Biochemist: The target is OBP7 from Eupeodes corollae: MKFFIILVTLVALTAAKYELKSREEWFNIQDYCDERFKVSPEFREKHKDDKYVPKEIFRTILCYLRGLELWNDSEGFSIDKLMVGLESVKDNIKNYNAVILRQSLAQCTSDKNTEGIAPFDWAYRCFKCFTDNRYIMEAFKVATFYKEDKKDADE

The starting minibinder is: MKKKRSKERKELALWYLEIFLRRLRDSEEEDDDDDFSEELKEAIREYLRELESESEEDFENLPPPALIFLGLILFFAFAAMLEEEEEQ

Co-folded model of the target and the binder:
Amino acid sequence: MKFFIILVTLVALTAAKYELKSREEWFNIQDYCDERFKVSPEFREKHKDDKYVPKEIFRTILCYLRGLELWNDSEGFSIDKLMVGLESVKDNIKNYNAVILRQSLAQCTSDKNTEGIAPFDWAYRCFKCFTDNRYIMEAFKVATFYKEDKKDADE
Amino acid sequence: MKKKRSKERKELALWYLEIFLRRLRDSEEEDDDDDFSEELKEAIREYLRELESESEEDFENLPPPALIFLGLILFFAFAAMLEEEEEQ
């Protein structure tokens, strides 16, 4: 009797695991996006006194979010990936509750009428909703200004 | 060579934050209550202060969570400015 014990189980599920981008990966994304949308030192000097920000800057920043995999034009903001970032600093977030944070983010990102809306306007609507939620903004503030504790536990 | 990129990245971040600070100033002069929370405004001012005092090397050592949410904060600041540029 030959065994057909096929470990098929498997593999069908490569768990799509999102990991925070390293500093180097972020800088590569930034360089790519800045070059693609021509945000150069000359461009910045030309527009430094403008009353309103040139549209290239908005496109460039959305390019950053795509590279970080936090935003996708088809699916919007990824709550799962936003939560990876927030959980990495959860010990610094007062009254951290992953269920409440996730629900609050979902209220802002569960968009039902995105047809005909440019990705930029969709992302703006979601982010504006985030900033109107005190719990989300407290968590974002901690994640934005978190300074890594000294890694000098060694000698 | 790498120092040159560090300087450019810091200057870019400062430029983005200066644009947002102008938005904050304009809002304070026209309305007592604008669309931005005071917590967000203060957080941006604190971050701007720290970024201006950091060396280029210290800027490049910001932890990954800070870099991710810095991008989100900058996106909101610029999107809010677009909402007010109907005439331009």

Structural biologist: All structures and binding effects here are computed, and confirming them would take experiments.

Biochemist: Is the A43W, F78W, L82F mutant worth synthesizing for tighter binding?

Structural biologist: Yes, it is predicted to bind better. Binder A43 only grazes target F145, whereas W43 lies against M137, F140, K141, T144 and F145, plausibly burying a largely hydrophobic patch. Binder W78 keeps target I57 and I61, and F82 keeps F58 and F120, though both lose other neighbours. All three changes carry forward into the reference, our best design so far.

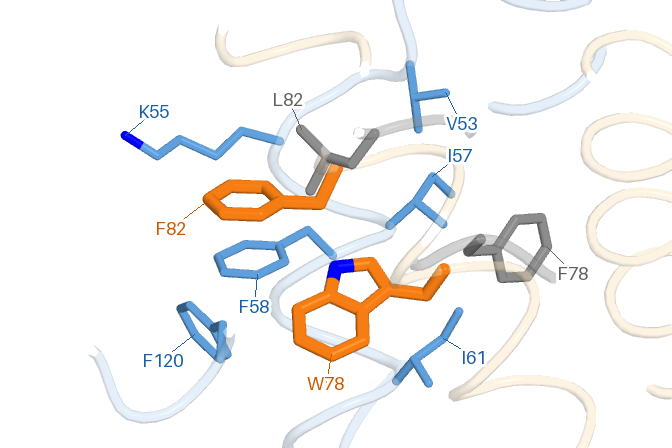
Binder F78W and L82F near target I57, F58, I61 and F120, with old side chains gray, new ones orange and target residues blue. Here and below, any dashes link polar atoms that lie close in one sampled model; the text goes by what most predictions agree on, which may be fewer bonds.

Biochemist: So if I introduce R9Y, E50Q and L62A, does binding go down?

Structural biologist: Yes, predicted binding drops sharply. Binder R9 and E50 form salt bridges with target D31 and K147, and the binder's L62 backbone hydrogen-bonds to target R23. Removing the charges might matter, but the mutant cannot be placed reliably, so the cause is unclear.

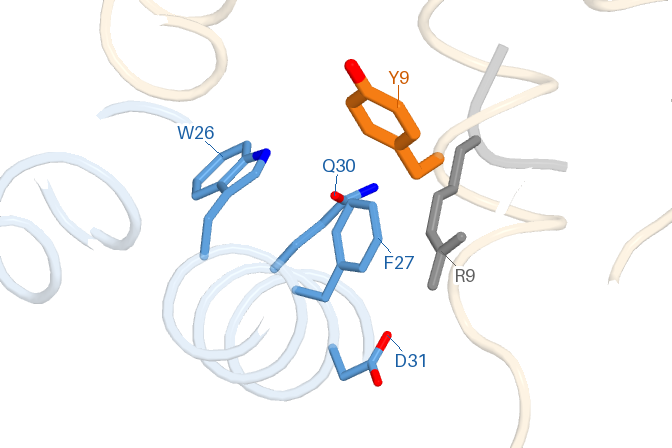
Binder R9Y near target F27, Q30 and D31.

Biochemist: Relative to the reference, would Y16V, E46D and L72G raise or lower binding?

Structural biologist: Lower it, the predictions say. Binder Y16 meets target I57, I61 and Y64, E46 touches target F145, and L72 nestles among target L70, L82, F127 and F140. Smaller side chains probably leave gaps, and glycine can destabilize a helix, though the new contacts are uncertain.

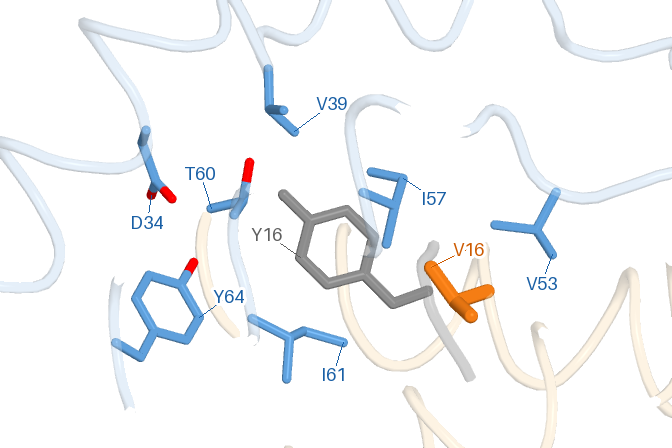
Binder Y16V near target I57, I61 and Y64.

Biochemist: Following P63M, I68Y and E85Y, how does the binder compare with the reference?

Structural biologist: It is predicted to bind worse, and it docks differently. Binder position 63 trades target Y146 and E148 for a backbone hydrogen bond to R23. Position 68 leaves target L20, K21, L68 and L70 for R23, W26 and F27, perhaps because tyrosine fits that leucine-rich site poorly. Position 85 makes little contact either way.

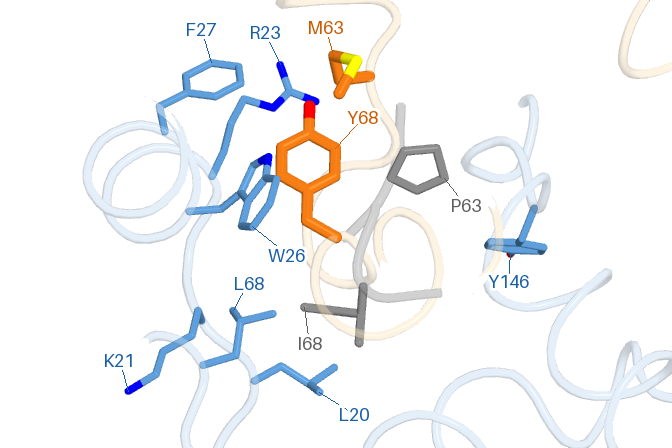
Binder I68Y and P63M near target L20, R23, W26 and Y146.

Biochemist: Describe how the Y16I, F69R, F76I mutant binds compared with the reference.

Structural biologist: It is expected to bind more weakly, with no dependable structure. Binder F69 sits among target G85, L86, F140, A143 and T144, where burying arginine's charge is probably costly. The binder also gives up the rings at 16 and 76, which touch target I57 and F127, respectively.

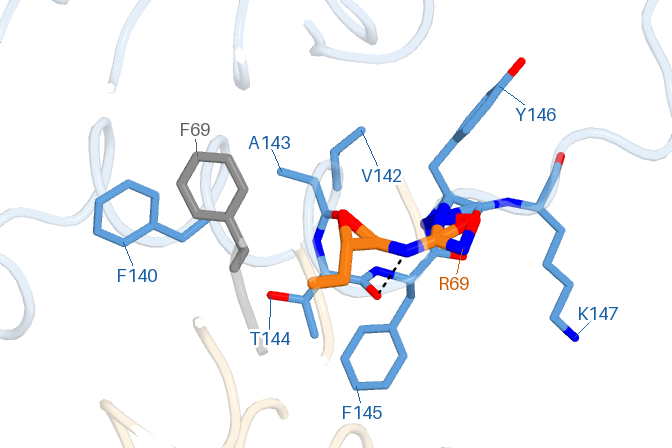
Binder F69R near target F140, A143 and T144.

Biochemist: Sort the E8S, R9Y, L12T, E60K mutant: stronger binder, weaker binder or no change.

Structural biologist: A predicted stronger binder, and the new reference. Binder Y9 keeps target F27 and Q30 and replaces the D31 salt bridge with a hydrogen bond. Binder R5 also loses its bridge, but K7 now pairs with target D31 and D34, possibly compensating. Binder position 8 releases target P41, position 12 moves from V39 to R44, and K60 settles against F27. Since R9Y also appears in an earlier losing mutant, its companions evidently matter.

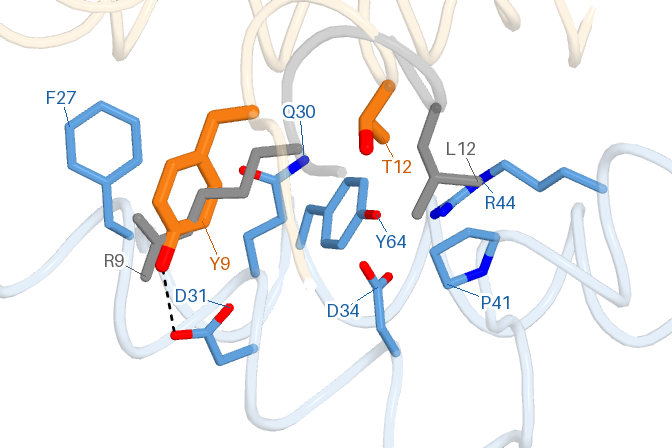
Binder R9Y and L12T near target F27, Q30, D31 and R44.

Biochemist: Is E50P with L67M worth making if I want tighter binding?

Structural biologist: No, it is predicted to bind far worse. Binder E50 pairs with target K147, and L67 rests on target R23, W26 and F27. Proline removes the charge and may distort the second helix, but there is no trustworthy mutant structure to check.

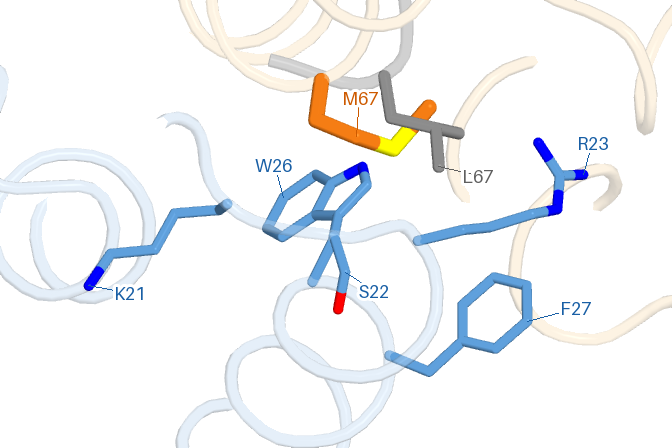
Binder L67M near target R23, W26 and F27.

Biochemist: If I introduce W43Q and F76L, does binding go down?

Structural biologist: Yes, computed binding drops. Binder Q43 retains target K141 and F145 but loses M137, F140 and T144, while L76 keeps target F127 and adds T131. That suggests tryptophan's broad face is valuable, although neither change is tested alone.

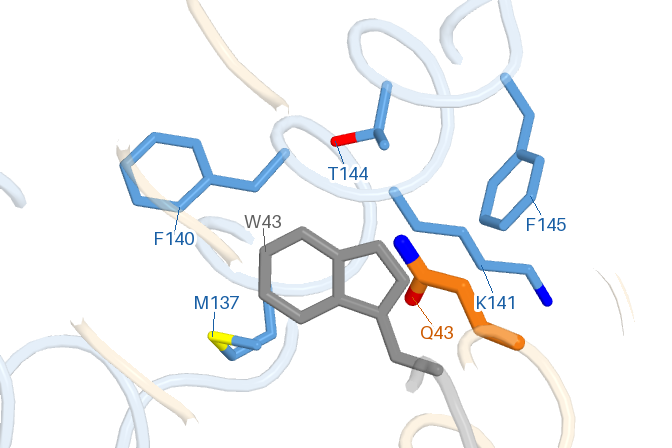
Binder W43Q near target M137, F140, K141 and F145.

Biochemist: Would E39D with N61K be expected to raise or lower binding?

Structural biologist: Neither; predicted binding is about the same, so the reference stays. The acid at binder position 39 switches its salt bridge from target R134 to K141. Position 61 still hydrogen-bonds to target R23 through its backbone, which may explain why another side chain is tolerated.

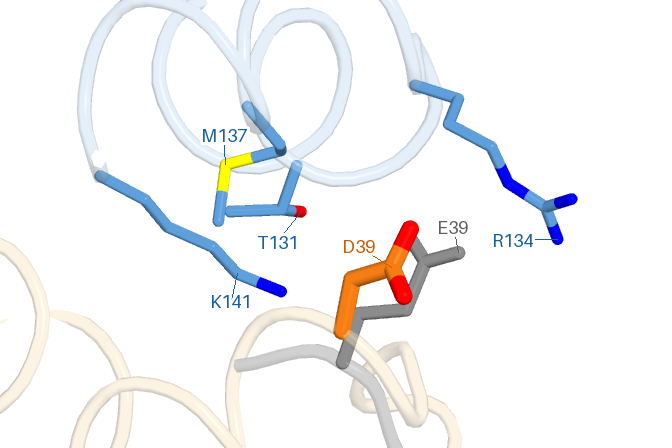
Binder E39D near target R134 and K141.

Biochemist: After S6V, D35Y, P64D and G71F, how does binding compare?

Structural biologist: It is predicted to be far worse, with no reliable placement. Binder P64 touches target L20, an unpromising partner for aspartate, and G71 skims target W26 and L65, where phenylalanine might not fit. Binder S6 only brushes target P41, and D35 bonds to target K128 through its backbone, making those two less obvious suspects.

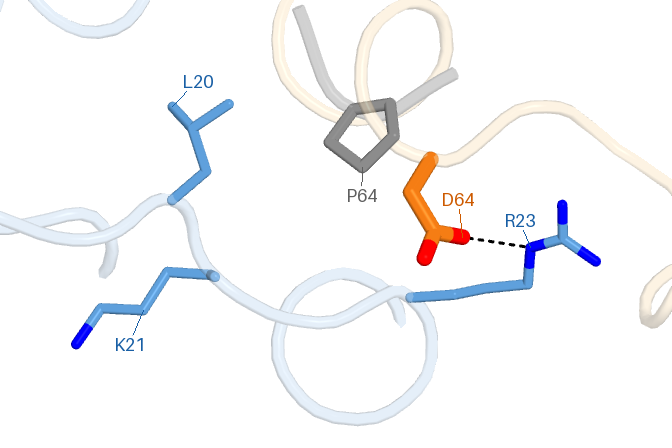
Binder P64D near target L20, K21 and R23.

Biochemist: Describe the binding of the E46A, Y47N, L67M, E86D mutant.

Structural biologist: It is modelled as much weaker than the reference. Binder position 46 loses its salt bridge to target K141, and 47 loses target T144, though both still touch F145. M67 keeps leucine's neighbours, and position 86 has no lasting contact before or after. The losses on the second helix may contribute, but hardly explain so large a drop.

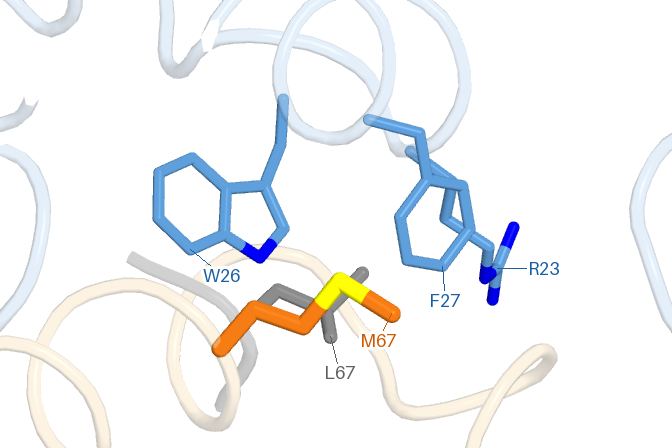
Binder L67M beside target R23, W26 and F27.

Biochemist: Which bin takes F36Y, E39S and A66V: stronger, weaker or no change?

Structural biologist: Weaker, by a wide predicted margin. Serine cannot keep binder E39's salt bridge to target R134. Binder A66 lightly touches target A143, T144 and Y146, and F36 grazes target Y124, so added bulk might crowd either site. Without a credible mutant structure, that is conjecture.

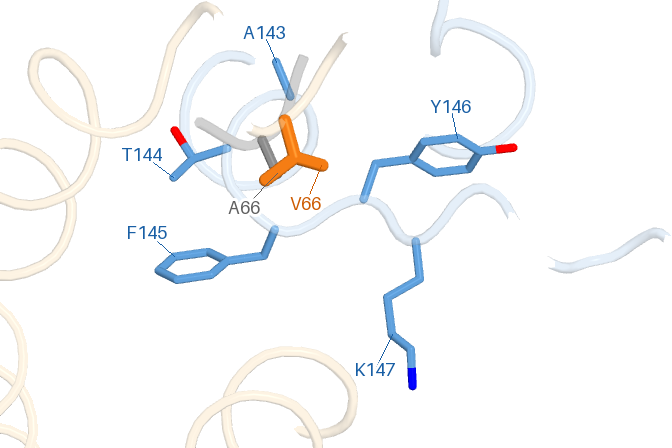
Binder A66V near target A143, T144 and Y146.

Biochemist: Is I73M with E83K worth synthesizing for tighter binding?

Structural biologist: Likely yes; predicted binding improves, and it becomes the reference. Binder E83 scarcely reaches target Y124, whereas K83 lies against it and forms a salt bridge with target D121. A positive charge plausibly suits that acidic neighbour better. Binder position 73 has no consistent target contact in either form.

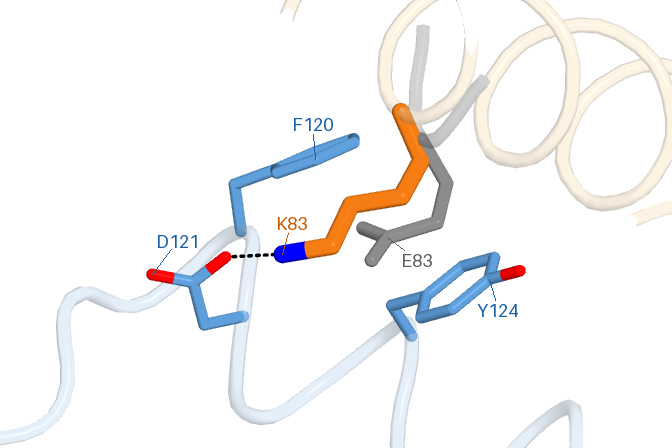
Binder E83K near target F120, D121 and Y124.

Biochemist: So with P65Q, L72V and A79L, does binding go down?

Structural biologist: Yes, it is predicted to fall. Binder position 65 exchanges target L20 and Y146 for G85 and A143, and position 72 loses target F77. Binder L79 engages target F120, A123, Y124 and F127, a patch alanine hardly reaches. Losses elsewhere, including binder K7's bridge to target D34, may outweigh that gain.

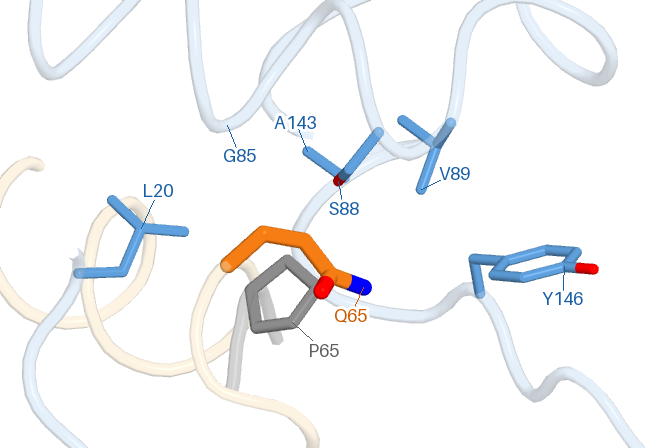
Binder P65Q near target L20, G85, V89 and Y146.

Biochemist: Would Y16F, S37H and A79L raise or lower binding relative to the reference?

Structural biologist: Raise it, by prediction, so all three are kept. Binder F16 gives up the hydrogen bond to target Y64 but still touches I57, I61 and Y64 and adds V39 and T60, suggesting the ring matters more than the hydroxyl. Binder position 37 leaves target T131 for F127 and a hydrogen bond to Y124. Binder L79 again covers target F120, A123, Y124 and F127, now with P65 and L72 intact. The individual contributions cannot be separated.

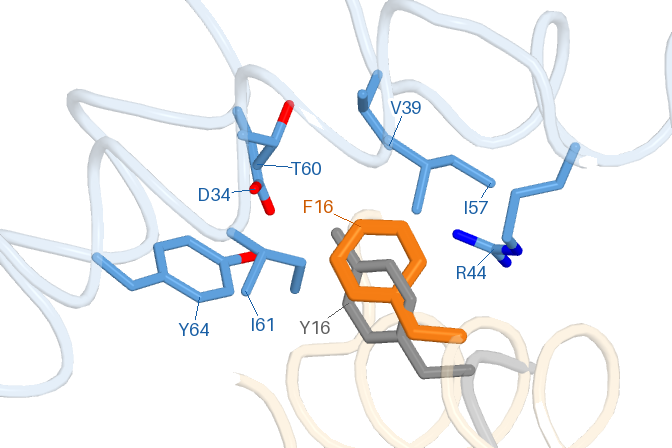
Binder Y16F near target V39, I57, T60, I61 and Y64.

Biochemist: Which design is best overall?

Structural biologist: That one, predicted to bind far better than the start, with a confidently modelled interface. It carries E8S, R9Y, L12T, Y16F, S37H, A43W, E60K, I73M, F78W, A79L, L82F and E83K.

Its sequence is: MKKKRSKSYKETALWFLEIFLRRLRDSEEEDDDDDFHEELKEWIREYLRELESESEEDFKNLPPPALIFLGLMLFFAWLAMFKEEEEQ

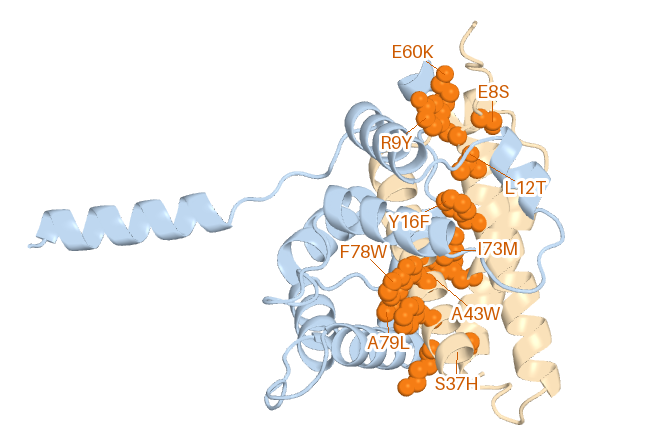
The final complex, with the target pale blue, the binder pale orange and side chains that differ from the start as orange spheres.

Biochemist: What does this target want from a binder?

Structural biologist: The changes come in groups, so single-position rules are inferences. The predictions favor a hydrophobic fourth helix: P64, P65 and I68 against target L20, F69 and L72 against target F140, and F75, F76, W78, L79 and F82 along the surface formed by target F58, F77, F120 and F127. They also favor aromatic rings on the other helices, with binder Y9 on target F27, F16 on I57 and I61, and W43 and Y47 on F145.

Around that core, they favor complementary charges: binder K7 by target D31 and D34, E39 by K141, and E50 by K147. Lysine also appears to suit binder position 83, although its bridge to target D121 is absent from the final model. Mutants that shrink the core side chains, put polar or charged groups on hydrophobic patches, add bulk at binder 66 or 71, or place proline or glycine within a helix are predicted to bind worse.